# Reshaping a nanobody against a DUF7668 protein

Our target is a DUF7668 domain-containing protein from Gammaproteobacteria, possibly just one domain of it. The site we look at is a largely helical patch, bordered by loops, where acidic and hydrophobic side chains mingle.

Here is the target: MKKPTIESSQEELIAFVRDWIDLCASGEAEYAFSFLDEPLDNSRSKWSLEDFEMVRFDHFGDNQLPVITSPLTVTGVLRNDIFEYDNGSGWGVEYDLPLNGVVSDFTLLFDFLKHGEDLRVILDDCHVM

And here is our starting nanobody: QVQLQESGGGLVQAGGSLRLSCAASGTVDNINYMGWYRQAPGKERELVAGININGNTVYADSVKSRFTISRDNAKNTVYLQMNSLKPEDTAVYYCAALRRGDTIELYWGQGTQVTVSS

Modelled complex:
Amino acid sequence: MKKPTIESSQEELIAFVRDWIDLCASGEAEYAFSFLDEPLDNSRSKWSLEDFEMVRFDHFGDNQLPVITSPLTVTGVLRNDIFEYDNGSGWGVEYDLPLNGVVSDFTLLFDFLKHGEDLRVILDDCHVM
Amino acid sequence: QVQLQESGGGLVQAGGSLRLSCAASGTVDNINYMGWYRQAPGKERELVAGININGNTVYADSVKSRFTISRDNAKNTVYLQMNSLKPEDTAVYYCAALRRGDTIELYWGQGTQVTVSS
Repeated sequence: MKKPTIESSQEELIAFVRDWIDLCASGEAEYAFSFLDEPLDNSRSKWSLEDFEMVRFDHFGDNQLPVITSPLTVTGVLRNDIFEYDNGSGWGVEYDLPLNGVVSDFTLLFDFLKHGEDLRVILDDCHVM
Repeated sequence: QVQLQESGGGLVQAGGSLRLSCAASGTVDNINYMGWYRQAPGKERELVAGININGNTVYADSVKSRFTISRDNAKNTVYLQMNSLKPEDTAVYYCAALRRGDTIELYWGQGTQVTVSS
């Protein structure tokens, strides 16, 4: 998996998020998190793997931590969307997170923010759609 | 801002018990999840137990049936009752909290040492 750049297509940004989730589902979550950058916003910190687990359990916990499922293996419609920020700072990708073998309404928001020739990759939010 | 203060750690003989407490202070409205994590020397930090706003709990397999998480919402305090302690439970234990303000806010305590001697 390759970190995107300012020359990456929108389709490549969406594919990065898909592949990032697949790493998490494949037991390589530490590697997936190594692609994430510190947010520019001082009001919040870069999410750790433990932070991500905490949010999943808070939202979906029913006496078990929900297991991330690879987007490549689920049937049904996985919603995803990409938008460009009006201020020209970069792109946001929303991507449904499959859990426990099925599509879920738990949606990840990734920011790809311009920084010279590179993009900063930020896991910005997780919410229910 | 939320501050988390752990207490109750210490040295205990194998087979003994300890009760950890973690009190949240500051902006404590909308604290939805609280949990305990631990990090042993040379290991990554791992979940021990968590409890969400609905009262549902999760436990690591290694502590199931020996540890019990509970919370007192009036005091914004989470507890970890640790029974039948083993030397492999030796670690720094961290409290964590998730608050749902305008955004999701994640907080970690400083940690408290638990040492289980054989």

Every structure and verdict we meet reflects how a prediction model sees the interface, and none comes from the lab. We number residues straight along each chain, without an antibody scheme. Each variant is built on the best design so far and compared with it.

## Y33E and I104V

We begin with the binder's Tyr33 in CDR1 and Ile104 in CDR3. The starting design cannot be placed reliably on the target, so neither has known partners. The variant's predicted affinity probably sinks below the starting design's. Its placement is uncertain too, and we cannot separate the added charge from the trimmed side chain.

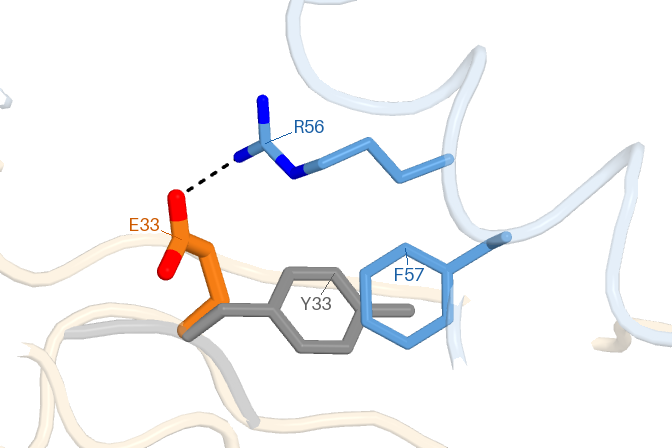
Y33E near target Arg56 and Phe57, with the old binder laid onto the new pose, the old side chain gray, the new one orange and target residues blue. Dashes in these pictures mark polar contacts in a single prediction; the text follows the consensus of the predictions, so the two can differ.

## R100L

Next, CDR3's Arg100, with no established contacts, becomes leucine. The computed verdict is reduced binding. No dependable pose emerges, though losing a positive charge may be costly against an acidic target.

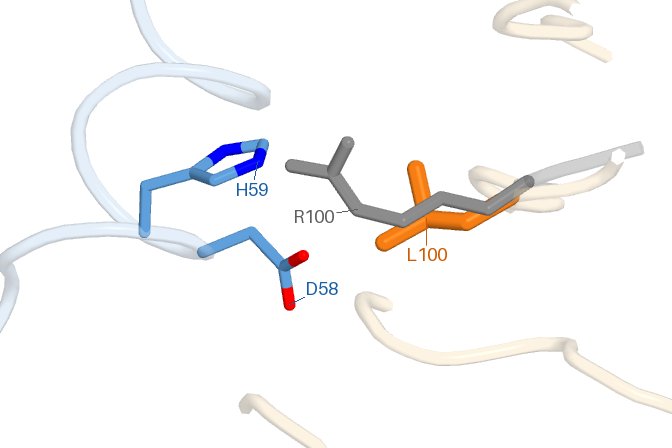
R100L near target Asp58 and His59.

## L98V

In the same loop, Leu98, its partners unknown, shortens to valine. The prediction calls this detrimental. The pose stays unresolved, so lost hydrophobic reach is only a guess.

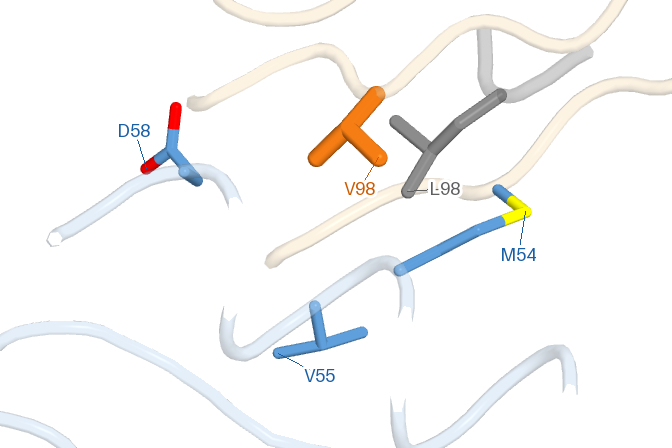
L98V near target Met54, Val55 and Asp58.

## T57R

Over in CDR2, Thr57, also without known contacts, becomes arginine. Introducing T57R leaves predicted affinity about unchanged. The binder still does not settle, and we keep threonine.

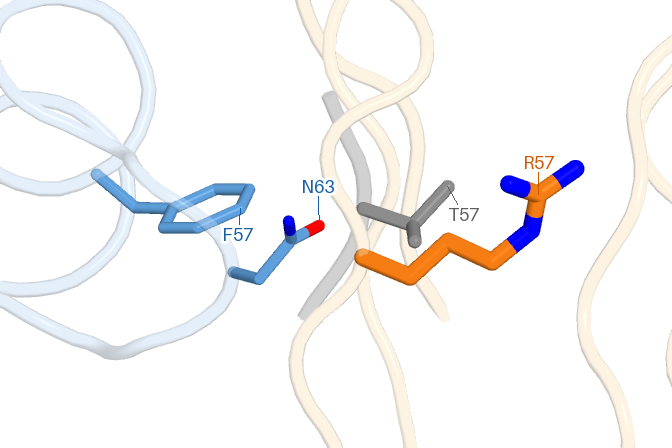
T57R near target Phe57 and Asn63.

## G50Y

Now CDR2's Gly50, not yet placed against the target, takes on a tyrosine ring. Modelled affinity probably falls below the starting design's. We have no reliable contacts, but there may be little room here.

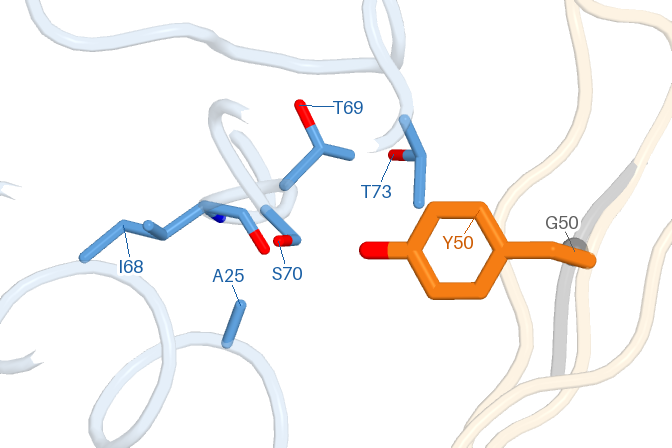
G50Y near target Ala25, Ser70 and Thr73, with the old binder laid onto the new pose.

## G50W

The same glycine becomes tryptophan. The predicted verdict is weaker binding. The pose remains doubtful, and crowding would fit both aromatic replacements.

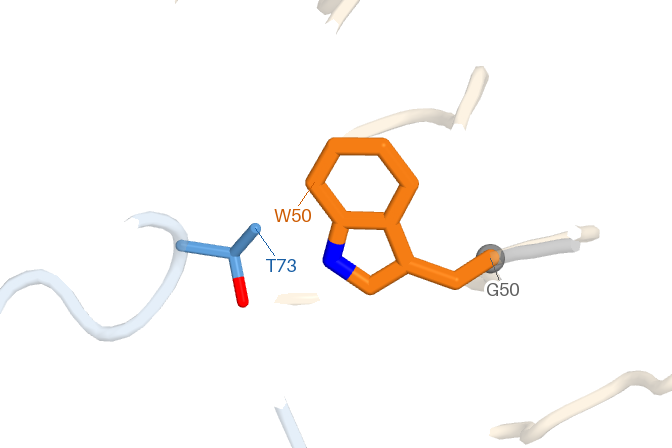
G50W near target Thr73, with the old binder laid onto the new pose.

## L98F

We return to the binder's Leu98, still unplaced, and try phenylalanine. This is computed to be detrimental. No trustworthy contacts appear, but with valine also losing, leucine's particular shape may matter.

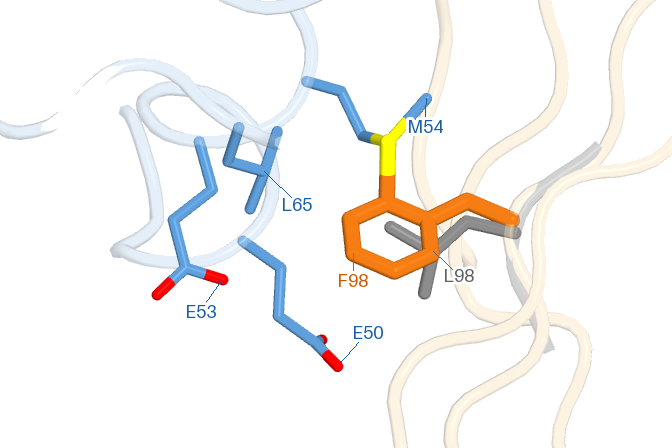
L98F near target Glu50, Glu53 and Met54, with the old binder laid onto the new pose.

## Y33L and V58W

Here Tyr33 gives up its ring while CDR2's Val58 gains a large one; neither has established partners. Introducing the pair lowers predicted affinity. Without a settled pose, we cannot assign the loss to either.

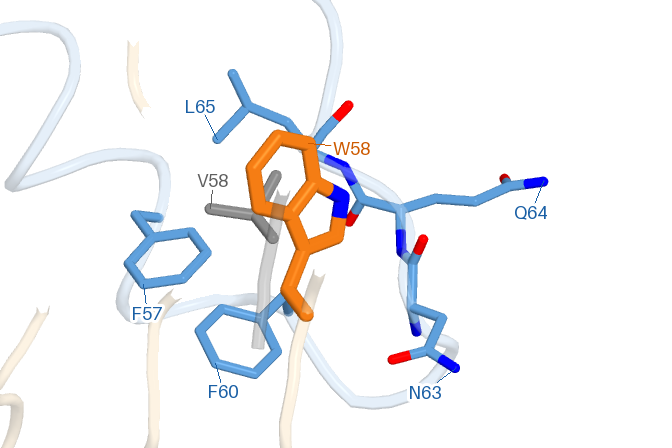
V58W near target Phe57, Phe60 and Asn63.

## T57I and I104R

The binder's Thr57 turns hydrophobic and its Ile104 turns positive, both from unknown surroundings. Expected affinity probably drops below the starting design's. The placement is again too uncertain to explain why.

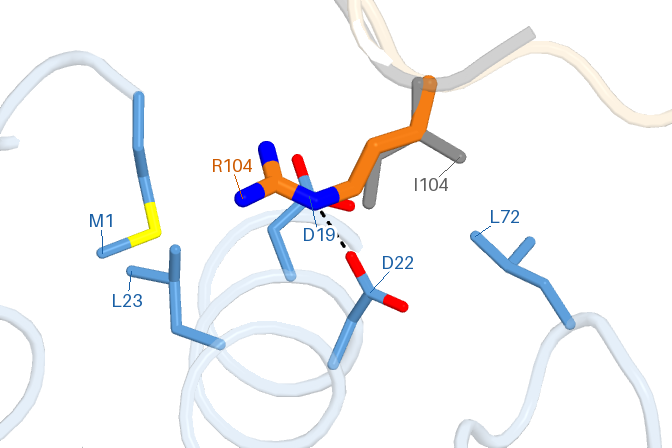
I104R near target Asp19, Asp22 and Leu23, with the old binder laid onto the new pose.

## T57L

The binder's Thr57, still lacking defined contacts, becomes leucine. The computed verdict is improved binding, and we carry T57L forward.

Now we have a credible pose, in which Leu57 hydrogen-bonds through its backbone to target Asn63. Any residue has a backbone, so the side chain's role is presumably indirect. Leucine may favor a local shape that presents this bond better than threonine or arginine does.

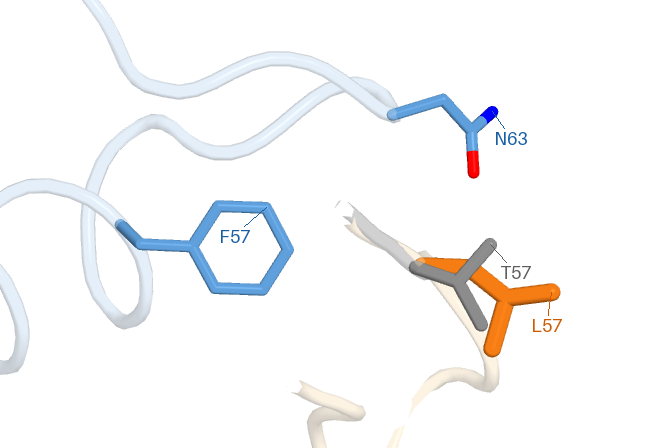
T57L near target Phe57 and Asn63.

## L57G

What happens if Leu57, with its backbone bond to target Asn63, becomes glycine? The prediction rates this strongly detrimental. The reliable pose disappears. Glycine could make the same bond, but its flexibility may leave this stretch too loose to hold it.

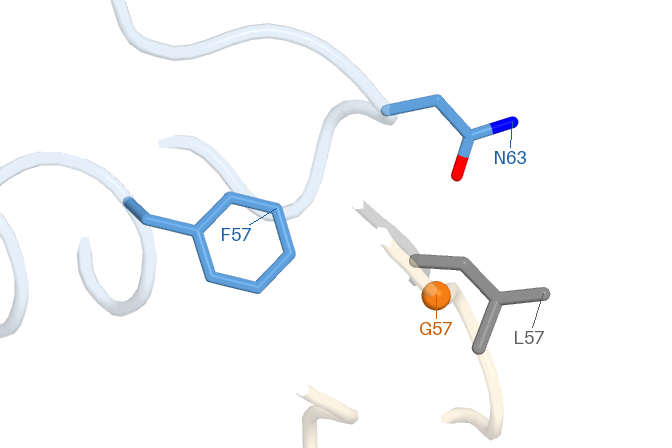
L57G near target Phe57 and Asn63.

## Y33M

The binder's Tyr33 rests against target Met54, Phe57 and Asp58. Introducing methionine decreases predicted affinity.

Met33 keeps those partners. The binder even adds a hydrogen bond from Tyr37 to target Glu53, and packing from Arg45 to target Glu50. So the contacts do not explain the loss; perhaps a rigid ring fits better than a flexible chain.

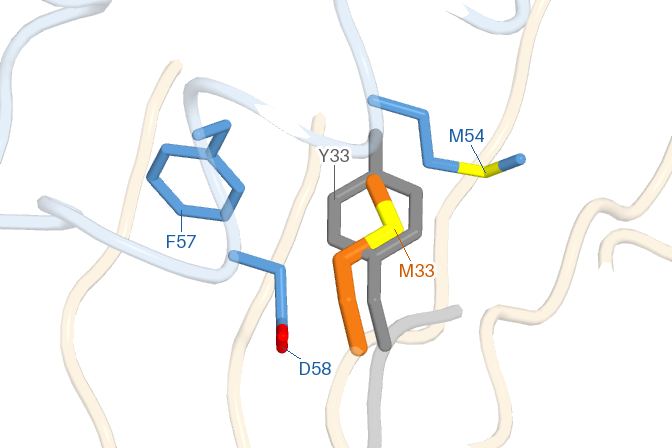
Y33M near target Met54, Phe57 and Asp58.

## G50A and L98A

The binder's Gly50 only grazes target Phe57, while its Leu98 lies against target Met54, Val55 and Asp58. With alanine at both, modelled affinity probably sinks far below the best design so far.

The pose becomes unreliable. Shortening Leu98 could remove hydrophobic packing, and a methyl group at binder position 50 could crowd its neighbors. Either or both may be responsible.

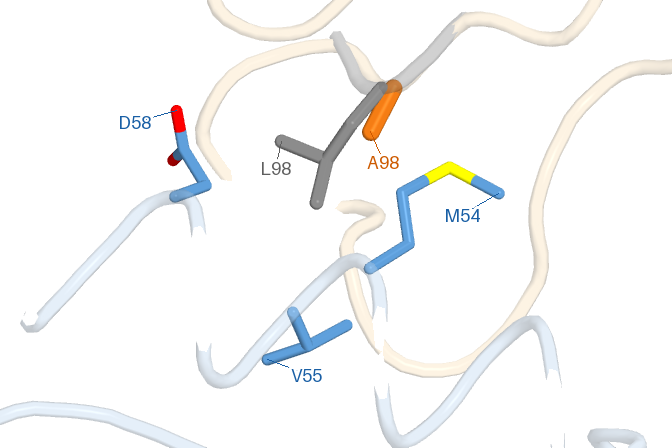
L98A near target Met54, Val55 and Asp58, with the variant laid onto the earlier design's pose.

## G50D and N56H

We pair aspartate at Gly50, beside target Phe57, with histidine at CDR2's Asn56, which touches target Gly61 and hydrogen-bonds to its backbone. The predicted verdict is sharply reduced binding.

Again the binder loses its defined placement. A charge in a tight spot and a disrupted hydrogen bond are both plausible causes, and we cannot separate them.

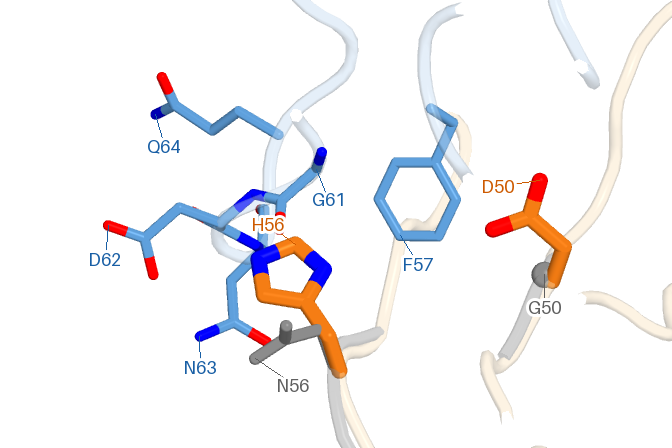
N56H and G50D near target Phe57, Gly61 and Asn63, with the variant laid onto the earlier design's pose.

## L106F

CDR3's Leu106 sits against target Trp47, Asp51, Met54 and Val55. Phenylalanine here is computed to be beneficial, and L106F joins T57L.

The ring keeps the same partners, and may simply fill this mostly hydrophobic patch more completely. Elsewhere, the binder's Glu44 meets target Glu30 and its Arg45 meets target Glu50, while its Ile104 eases away from target Val55.

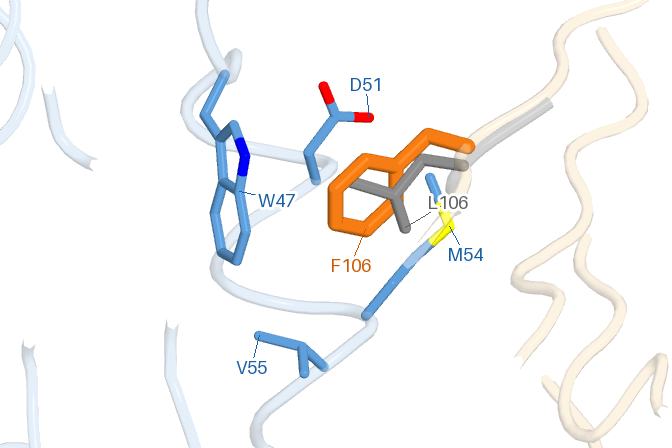
L106F near target Trp47, Asp51, Met54 and Val55.

## V58Q and I104L

The binder's Val58 leans on target Phe57, and its Ile104 just brushes target Val55, Asp125 and Cys126. Introducing glutamine and leucine, respectively, greatly increases predicted affinity. We keep both.

Gln58 stays against target Phe57, while Leu104 nestles against target Trp47 and Val55. Two hydrogen bonds appear: binder Asn52 to the backbone of target Asp58, and the backbone of binder Tyr59 to target Asn63. In exchange, binder Tyr33 leaves target Asp58, binder Glu44 stops packing against target Glu30, and binder Asn56 loses its bond to target Gly61.

Leucine's different branching may reach the hydrophobic patch better while CDR2 resettles, but neither replacement can claim the gain alone.

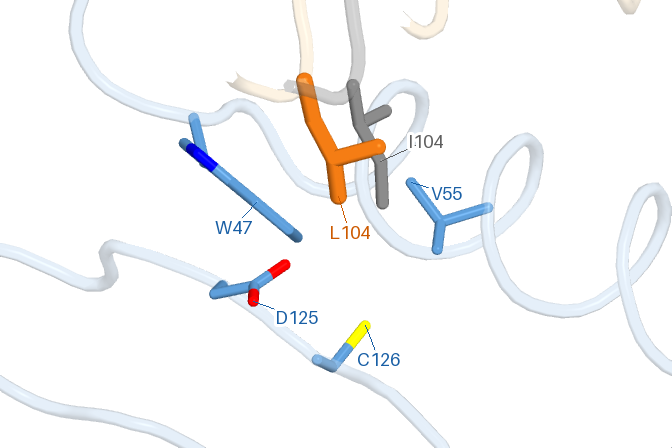
I104L near target Trp47, Val55, Asp125 and Cys126.

## N52Y

CDR2's Asn52 touches target Phe57 and Asp58, and hydrogen-bonds to the latter's backbone. With tyrosine there, expected affinity probably falls far below the best design so far.

The binder adopts a different pose, with Tyr52 against target Ala25 and Ser70, hydrogen-bonded to that serine's backbone and to target Thr73. The ring is probably too bulky for asparagine's niche, and the new bonds apparently do not compensate.

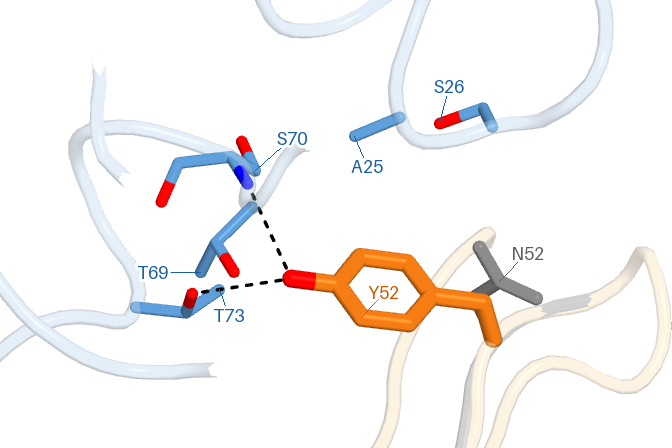
N52Y near target Ala25, Ser70 and Thr73, with the old binder laid onto the new pose.

## What this target wants

Our best design carries T57L, V58Q, I104L and L106F. It has a confidently modelled interface and is predicted to bind far better than the start.

Here is its sequence: QVQLQESGGGLVQAGGSLRLSCAASGTVDNINYMGWYRQAPGKERELVAGININGNLQYADSVKSRFTISRDNAKNTVYLQMNSLKPEDTAVYYCAALRRGDTLEFYWGQGTQVTVSS

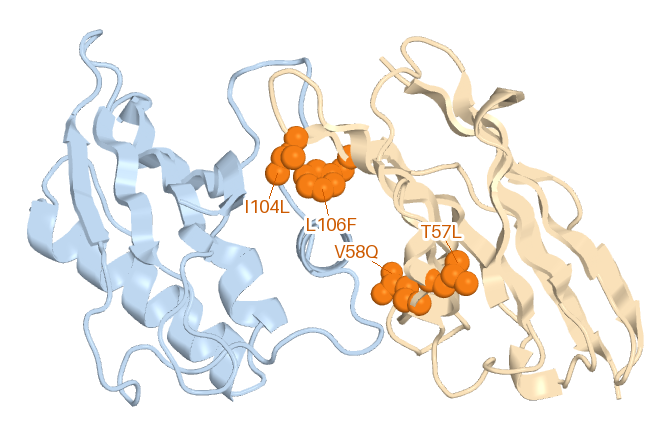
The final complex, with the target pale blue, the binder pale orange and side chains that differ from the start as orange spheres.

The predictions favor hydrophobic cover for the target's helix and neighboring loop. In CDR3, Leu104 and an aromatic Phe106 cover target Trp47 and Val55, while Leu98 meets target Val55 and Asp58. Tyr33 supplies a ring against target Met54 and Phe57. The framework helps too, with Tyr37 and Trp108 against target Glu50, and Trp108 hydrogen-bonded to target Asp51.

Around that core, they favor well-placed polar groups. Binder Arg100 forms a salt bridge with target Asp58, whose backbone bonds to the compact binder Asn52. Binder Gln58 flanks target Phe57, the backbone of binder Tyr59 bonds to target Asn63, and leucine is the best residue tried at binder position 57.

They disfavor bulk at binder positions 50 and 52, glycine at 57, and giving up Tyr33, Leu98 or Arg100. Binder Glu44 remains near the like-charged target Glu30, a possible liability that no variant tests.